Biochemist: The target is an ABM domain-containing protein from Pseudomonadota.

Target sequence: MTAMNVVHMRVKPGKEDDYVRLHQEMDIRSMPGGRNFWLIRSGERSFVVVGEWDSLEAMANARPAMVANLDKLRPLLEDLGGGRGLTEPWSGEVSLHVKP

Starting antibody Fv: VH: QVQLVESGGGLIQPGGSLRLSCAVSGFIFRIQDMTWVRQAPGKGLEWVSVISWNGKTYYADSVVGRFTISRDNSKNTLYLQMNSLRAEDTAVYYCASDKFNLYKPYGLDYWGQGTLVTVSS VL: DIQMTQSPSTLSASVGDRVTITCRASQSIRHKLAWYQQKPGKAPKLLIYDASFLQSGVPSRFSGSGSGTEFTLTISSLQPDDFATYYCQQIYNYEKTTFGQGTKVDIK

Modelled complex:
Amino acid sequence: MTAMNVVHMRVKPGKEDDYVRLHQEMDIRSMPGGRNFWLIRSGERSFVVVGEWDSLEAMANARPAMVANLDKLRPLLEDLGGGRGLTEPWSGEVSLHVKP
Amino acid sequence: QVQLVESGGGLIQPGGSLRLSCAVSGFIFRIQDMTWVRQAPGKGLEWVSVISWNGKTYYADSVVGRFTISRDNSKNTLYLQMNSLRAEDTAVYYCASDKFNLYKPYGLDYWGQGTLVTVSS
Amino acid sequence: DIQMTQSPSTLSASVGDRVTITCRASQSIRHKLAWYQQKPGKAPKLLIYDASFLQSGVPSRFSGSGSGTEFTLTISSLQPDDFATYYCQQIYNYEKTTFGQGTKVDIK
């Protein structure tokens, strides 16, 4: 069953281009079971990562690599506050997909 | 809500065997790494073992060869088979797990209440 | 194996005091350190992950700092609810993680 992850991050002032460049350098095509990857810029320093996966198991398999990627991003990221740290993540199975 | 509930503790003689269980609810068990941590009375926390979501197992030197961690994804249950028990295995045994999310650092977010294992004559 | 050494083993403090607990790793663990609070008869509770990030629901008087081999947990103004034992944990080697021996914070 299709699974997705959604992750909000805020980037330190002046680090926005570096943040995008690091995501371009990450070879997401090499992640088994990954389908699509989007980086949404939702504000000047606000970004949302969206990933689509073959299954929750594919996502679980990718987690060690994704945590390693977060380590590379850490110097560019601002604490979100309120106990959220550097990322505010959601993940789960798609319950409904409505096609046009 | 997430619940981890240990059971199977009790009094056992040295050299005996005991199996602990941890019943899990409130998250998708089959993708979770699961951990056992123990605490001897009046002592600190000691990591015992971890089983990955895909079944790989790792053990502390103090228990390797005697303890076996396993899981049953169909029952949402983690197990610890303890053989050749020694007095120094006397402890409260906790099951624990991190909260799974992609792009989330590791940490043991969820803990059970613990089950007491006493190994004495 | 990576050894984690906490200091002090025990400390006495009064409500309102600033409390500092140190954790030292036998080798660099980067920022892969968690802090836990444990009260008698209770399971541990995650306070700080990744060396410096506060877990949801933990009061802002708690903070963590450090990287590499030296880490600090600070309670800026000790409250009655904070008398407990504190543990650090390295998660750098996920397959053989280790805890510090603990620091007991007692009322003075």

Structural biologist: Every structure and outcome here is computed, and none reflects a measured affinity.

Biochemist: Numbering sequentially along each chain, what happens with glutamate in place of heavy Lys104 and valine in place of light Ser56?

Structural biologist: The modelled interaction gets much weaker, so the starting design remains the incumbent. Lys104, in CDR-H3, hydrogen-bonds through its backbone to the target's Arg63, despite their like charges, while Ser56 only grazes the target's Gly83. The variant has no reliable placement on the target, so its contacts cannot tell us which mutation does the harm.

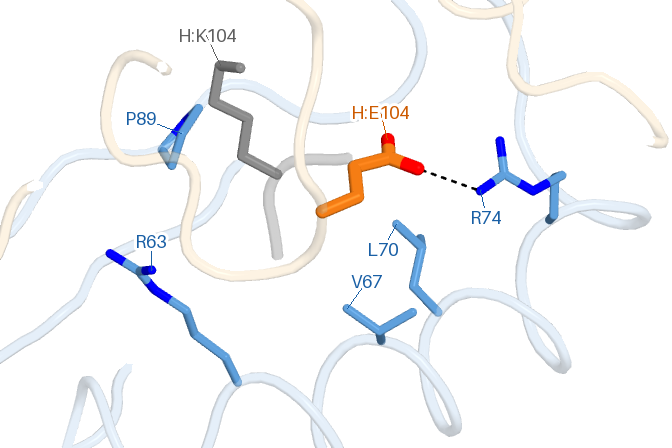
Glutamate in place of heavy Lys104 near target Arg63, Val67 and Leu70, with the old side chain gray, the new one orange and target residues blue. Dashes in these pictures mark polar contacts in a single prediction; the discussion ignores those that don't recur across predictions.

Biochemist: How about tyrosines in place of both heavy Lys104 and heavy Pro105?

Structural biologist: That pair strengthens the modelled interaction and becomes the incumbent. Tyr104 keeps the backbone bond to the target's Arg63 and takes over the packing against Leu70 that Pro105 provided. Tyr105 lies against Arg63 and Val67 on the same target helix. Removing a positive charge beside the arginine and covering more of the helix could both help, but their shares cannot be separated.

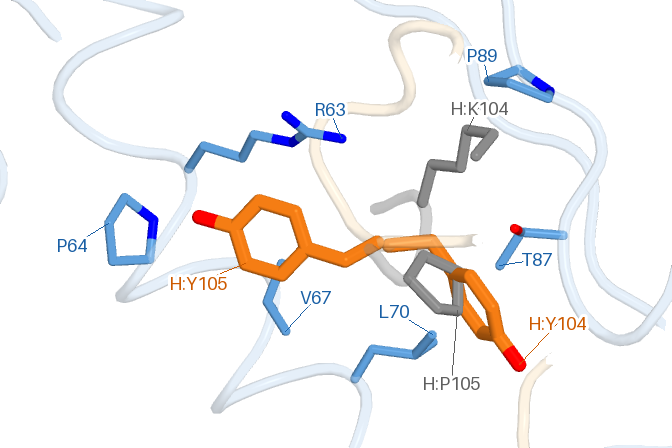
Tyrosines in place of heavy Lys104 and Pro105, with target Arg63, Val67 and Leu70.

Biochemist: And valine in place of light Asp50?

Structural biologist: The modelled interaction is far weaker, and the mutation is dropped. Asp50, in CDR-L2, forms a salt bridge with the target's Arg74. Valine has no charge to offer and hardly reaches the arginine. Heavy Tyr104 picks up contacts with the target's Leu86, but these apparently do not compensate.

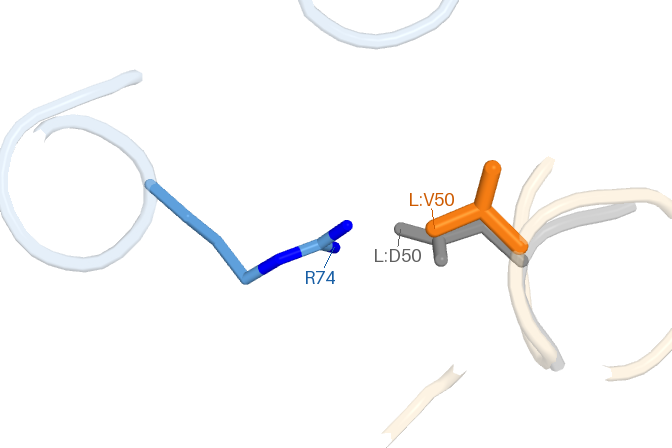
Valine in place of light Asp50, with target Arg74.

Biochemist: What comes of tyrosine in place of heavy Leu102, with methionine in place of heavy Tyr104?

Structural biologist: Together they weaken the modelled interaction, so the incumbent stays. Leu102 sits among the target's Asn5, Trp53, Met59, Arg63 and Met66. Tyrosine keeps all of those and adds Ala62, while Met104 retains the backbone bond to Arg63 but loses Leu70. The larger ring may crowd a site that suits leucine, though either mutation could be responsible.

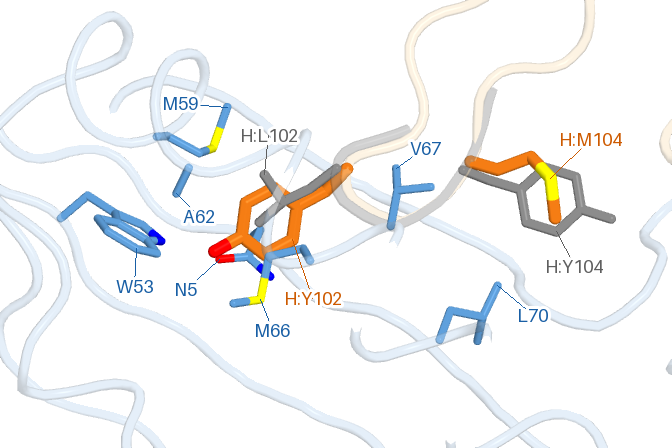
Tyrosine in place of heavy Leu102 and methionine in place of heavy Tyr104, with target Asn5, Trp53, Met59, Ala62, Met66 and Leu70.

Biochemist: What about leucine in place of light Asp50?

Structural biologist: The modelled interaction weakens sharply, and we keep the aspartate. Leucine, like valine, gives up the salt bridge and only brushes the target's Arg74. Heavy Phe100 and Leu102 also lose some packing. With two different nonpolar side chains faring so poorly, the missing negative charge is the likely cause.

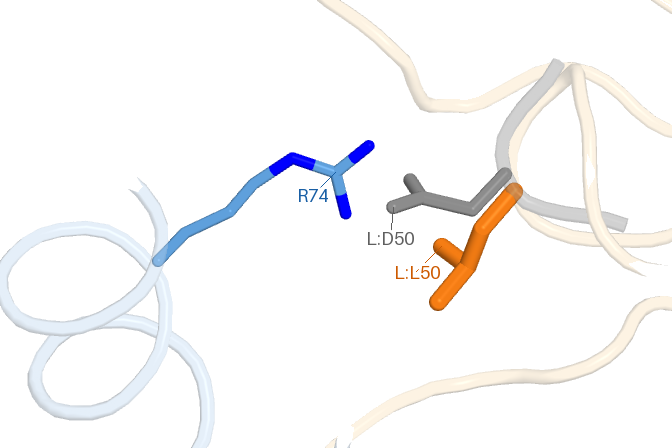
Leucine in place of light Asp50, with target Arg74.

Biochemist: Suppose we have tyrosine in place of heavy Arg30.

Structural biologist: Then the modelled interaction gets much weaker, and the incumbent holds. This CDR-H1 arginine makes salt bridges to the target's Glu57 and Glu93. Tyrosine rests against Leu56 and Glu57 instead, but a neutral ring seems a poor substitute for a positive charge facing acidic residues.

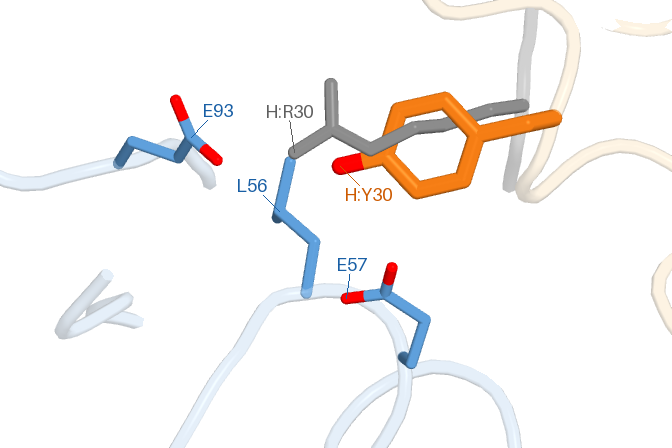
Tyrosine in place of heavy Arg30, with target Leu56, Glu57 and Glu93.

Biochemist: What does serine in place of light Gln55 do?

Structural biologist: It leaves the modelled interaction essentially unchanged and is not carried forward. Both side chains make only glancing contact with the target's Gly83, so this CDR-L2 position probably has little to lose by being shortened.

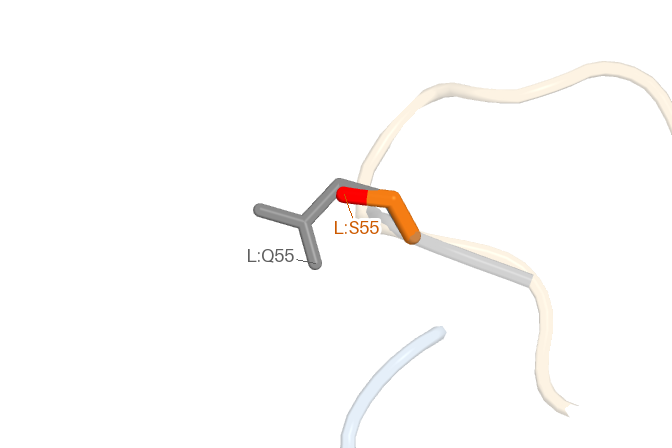
Serine in place of light Gln55, with no target residue near enough to be drawn.

Biochemist: And glutamate in place of heavy Leu102?

Structural biologist: The modelled interaction gets weaker, so leucine stays. Glutamate packs against the target's Asn5 and gains a hydrogen bond to it, but abandons Trp53, Met59, Arg63 and Met66. A carboxylate is costly to strip of water, and that bond probably cannot repay the loss of largely hydrophobic packing.

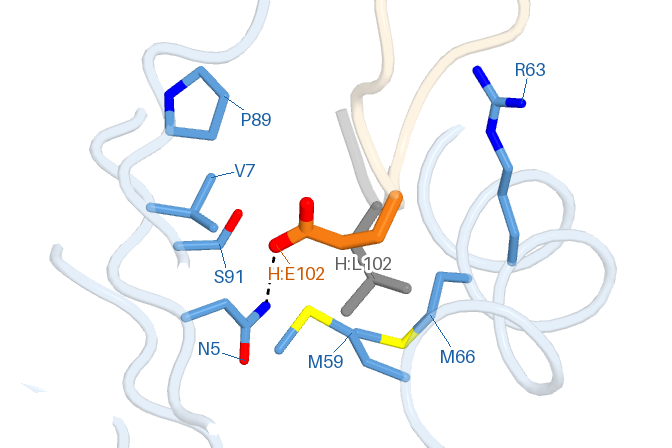
Glutamate in place of heavy Leu102, with target Asn5, Met59, Arg63 and Met66.

Biochemist: How does the design fare with asparagine in place of heavy Tyr106 and tyrosine in place of light Phe53?

Structural biologist: Its modelled interaction is weaker, and neither mutation is kept. Tyr106 just skims the target's Thr87 and Pro89, and asparagine makes no lasting contact. Light Tyr53 preserves the ring's packing on the target's Asp79, Gly85 and Leu86 and adds a hydrogen bond to Arg74. Those changes do not obviously explain the decline. Heavy Asn101 does lose its hydrogen bond to the target's Thr87, so the CDR-H3 loop may be shifting.

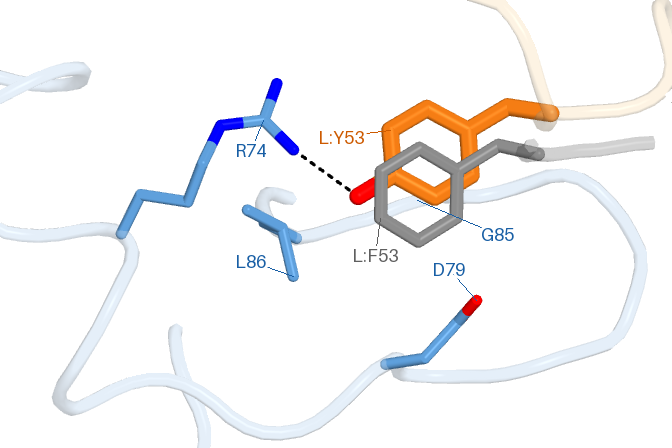
Tyrosine in place of light Phe53, with target Arg74, Asp79, Gly85 and Leu86.

Biochemist: What about phenylalanine in place of heavy Trp53, along with serine in place of heavy Tyr104?

Structural biologist: The modelled interaction gets stronger, making this the new incumbent. In CDR-H2, phenylalanine covers the same target residues as tryptophan: Glu57, Ala60 and Asn61. Ser104 keeps the backbone bond to Arg63 and lets go of Leu70. The contacts do not account for the gain or assign it to either mutation, but neither large ring appears essential.

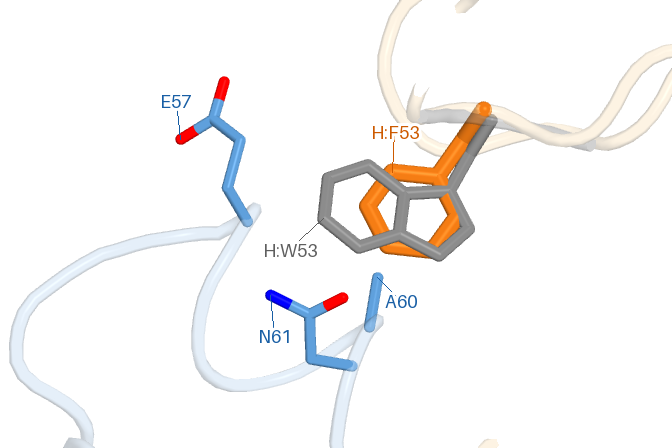
Phenylalanine in place of heavy Trp53, with target Glu57, Ala60 and Asn61.

Biochemist: And valine in place of that heavy Ser104?

Structural biologist: This strengthens the modelled interaction, and valine joins the incumbent. The backbone bond to the target's Arg63 is unchanged, and light Tyr49 actually loses a hydrogen bond to the backbone of the target's Arg84. No new contact explains the result. Valine's branched side chain might steady the loop, but that is conjecture.

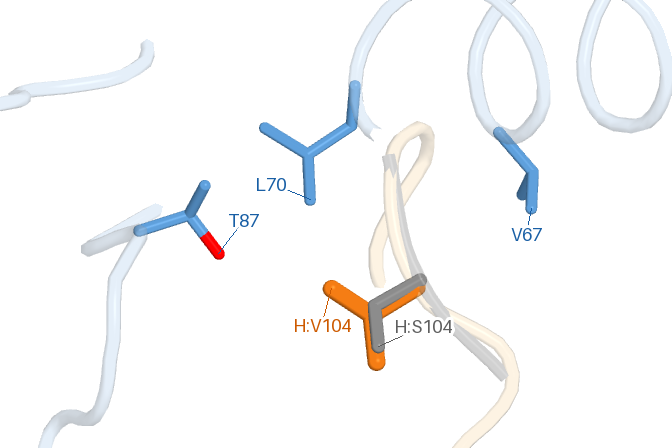
Valine in place of heavy Ser104, with target Val67, Leu70 and Thr87.

Biochemist: What follows from methionine in place of light Tyr49 and proline in place of light Asp50?

Structural biologist: A far weaker modelled interaction, so both are discarded. Tyr49, a framework residue, lightly touches the target's Arg84 and Gly85, and Asp50 pairs with Arg74. Neither replacement stays in contact with the target. Losing the salt bridge fits the earlier rounds at position 50, though the methionine or proline's backbone constraint may add to the cost.

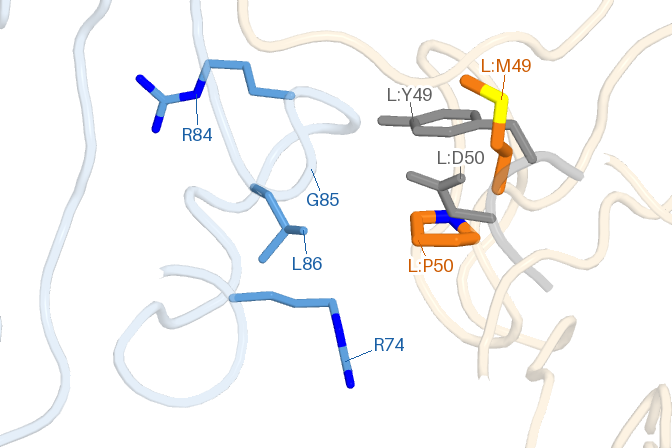
Methionine in place of light Tyr49 and proline in place of light Asp50, with target Arg74, Arg84 and Gly85.

Biochemist: How about phenylalanine in place of heavy Tyr103, with asparagine in place of heavy Tyr105?

Structural biologist: The modelled interaction becomes much weaker, and the incumbent stands. Tyr103 nestles against the target's Val7, Met9, Met66 and Leu70. Phenylalanine loses Met9 but gains Asn69 and Thr87, including a backbone hydrogen bond to the latter. Asn105 only grazes the target's Arg63 and Val67, where tyrosine packed, and light Arg30 loses a salt bridge to the target's Asp71. Reduced cover of the helix is a plausible cause, but the missing hydroxyl at 103 may matter too.

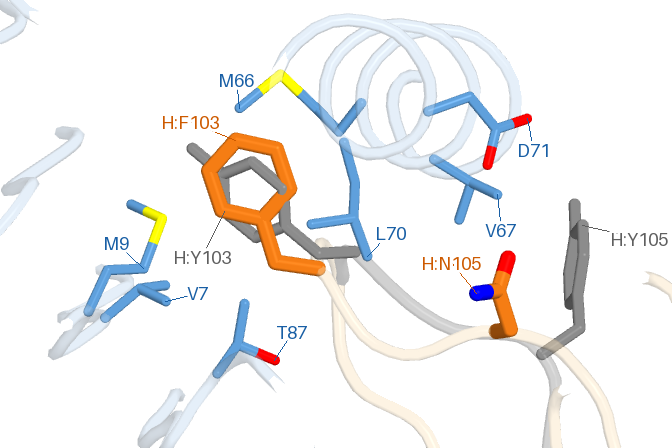
Phenylalanine in place of heavy Tyr103 and asparagine in place of heavy Tyr105, with target Val7, Met9, Met66, Val67, Leu70 and Thr87.

Biochemist: What happens with tryptophans in place of heavy Asp98 and light Tyr94?

Structural biologist: The modelled interaction weakens greatly, so neither is adopted. Asp98 forms a salt bridge with the target's Arg63, whereas Tyr94, in CDR-L3, has no consistent target contact. Trading that charge for a bulky ring is the natural suspect, but the variant's placement is too uncertain to show new contacts, and the light mutation cannot be cleared.

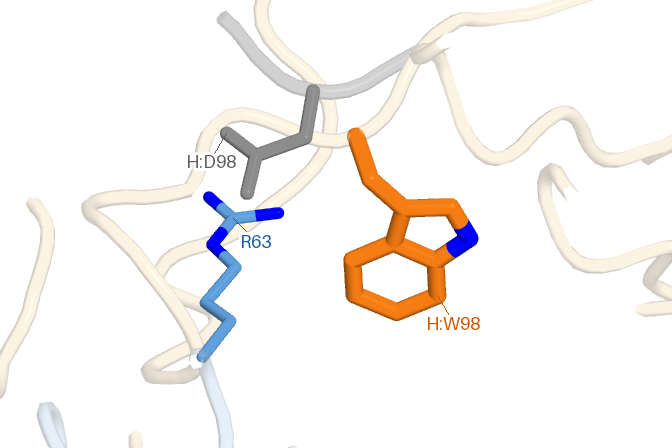
Tryptophan in place of heavy Asp98, with the variant laid onto the earlier design's pose beside target Arg63.

Biochemist: And valine in place of heavy Ile28, with glycine in place of light Tyr49?

Structural biologist: The modelled interaction comes out much weaker, and the incumbent is retained. Ile28, in CDR-H1, packs against the target's Leu56, which the shorter valine scarcely reaches. Gly49 loses tyrosine's slight contact with the target's Arg84 and Gly85, and heavy Tyr105 slips off the target's Val67. Removing a framework ring could unsettle neighbouring loops, although the two effects cannot be disentangled.

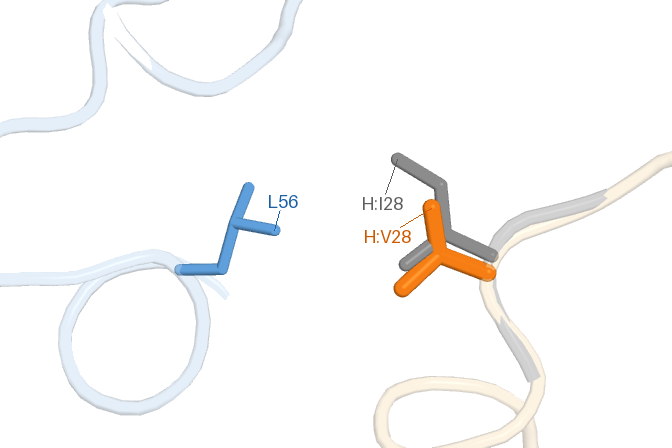
Valine in place of heavy Ile28, with target Leu56.

Biochemist: Which design is best overall?

Structural biologist: The one with phenylalanine in place of heavy Trp53, valine in place of heavy Lys104 and tyrosine in place of heavy Pro105. Its modelled interaction is far stronger than the starting design's, and its interface is confidently predicted.

Its sequence is: VH: QVQLVESGGGLIQPGGSLRLSCAVSGFIFRIQDMTWVRQAPGKGLEWVSVISFNGKTYYADSVVGRFTISRDNSKNTLYLQMNSLRAEDTAVYYCASDKFNLYVYYGLDYWGQGTLVTVSS VL: DIQMTQSPSTLSASVGDRVTITCRASQSIRHKLAWYQQKPGKAPKLLIYDASFLQSGVPSRFSGSGSGTEFTLTISSLQPDDFATYYCQQIYNYEKTTFGQGTKVDIK

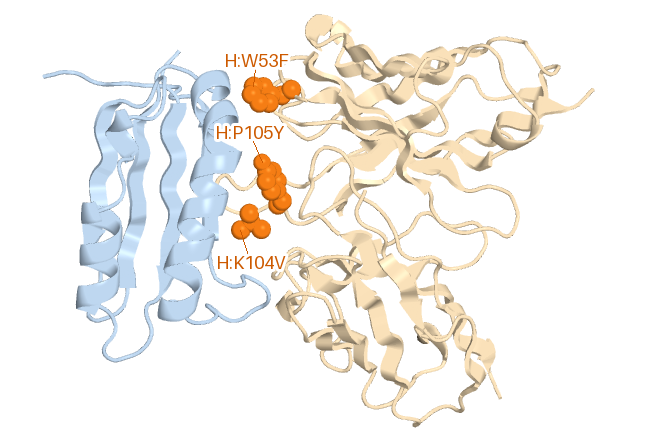
The whole final complex, with the target pale blue, the binder pale orange and side chains that differ from the start as orange spheres.

Biochemist: So what does this target want from a binder?

Structural biologist: The predictions favor a hydrophobic CDR-H3 tip flanked by complementary charges. Heavy Phe100, Leu102, Tyr103 and Tyr105 cover the target's Val7, Met9, Met59, Arg63, Met66, Val67 and Leu70, while the backbones of heavy Asn101 and Val104 hydrogen-bond to Arg63. Position 102 prefers leucine to glutamate, and 104 prefers valine to serine. Heavy Ile28, Ile31 and Phe53 extend the packing along the target's helix from Leu56 to Asn61, and light Phe53 covers its loop at Gly85 and Leu86.

Among the charges, the clearest cases are an acid at light 50 facing the target's Arg74 and an arginine at heavy 30 facing its Glu57 and Glu93. Heavy Asp98 opposite the target's Arg63, and light Arg30 and Lys32 opposite its Asp71, also look worth keeping, on less direct evidence. The predictions argue against trading salt bridges for nonpolar bulk or putting an acid at heavy 102. More tentatively, since those mutations come in pairs, they discourage shrinking heavy Ile28, heavy Tyr105 or light Tyr49.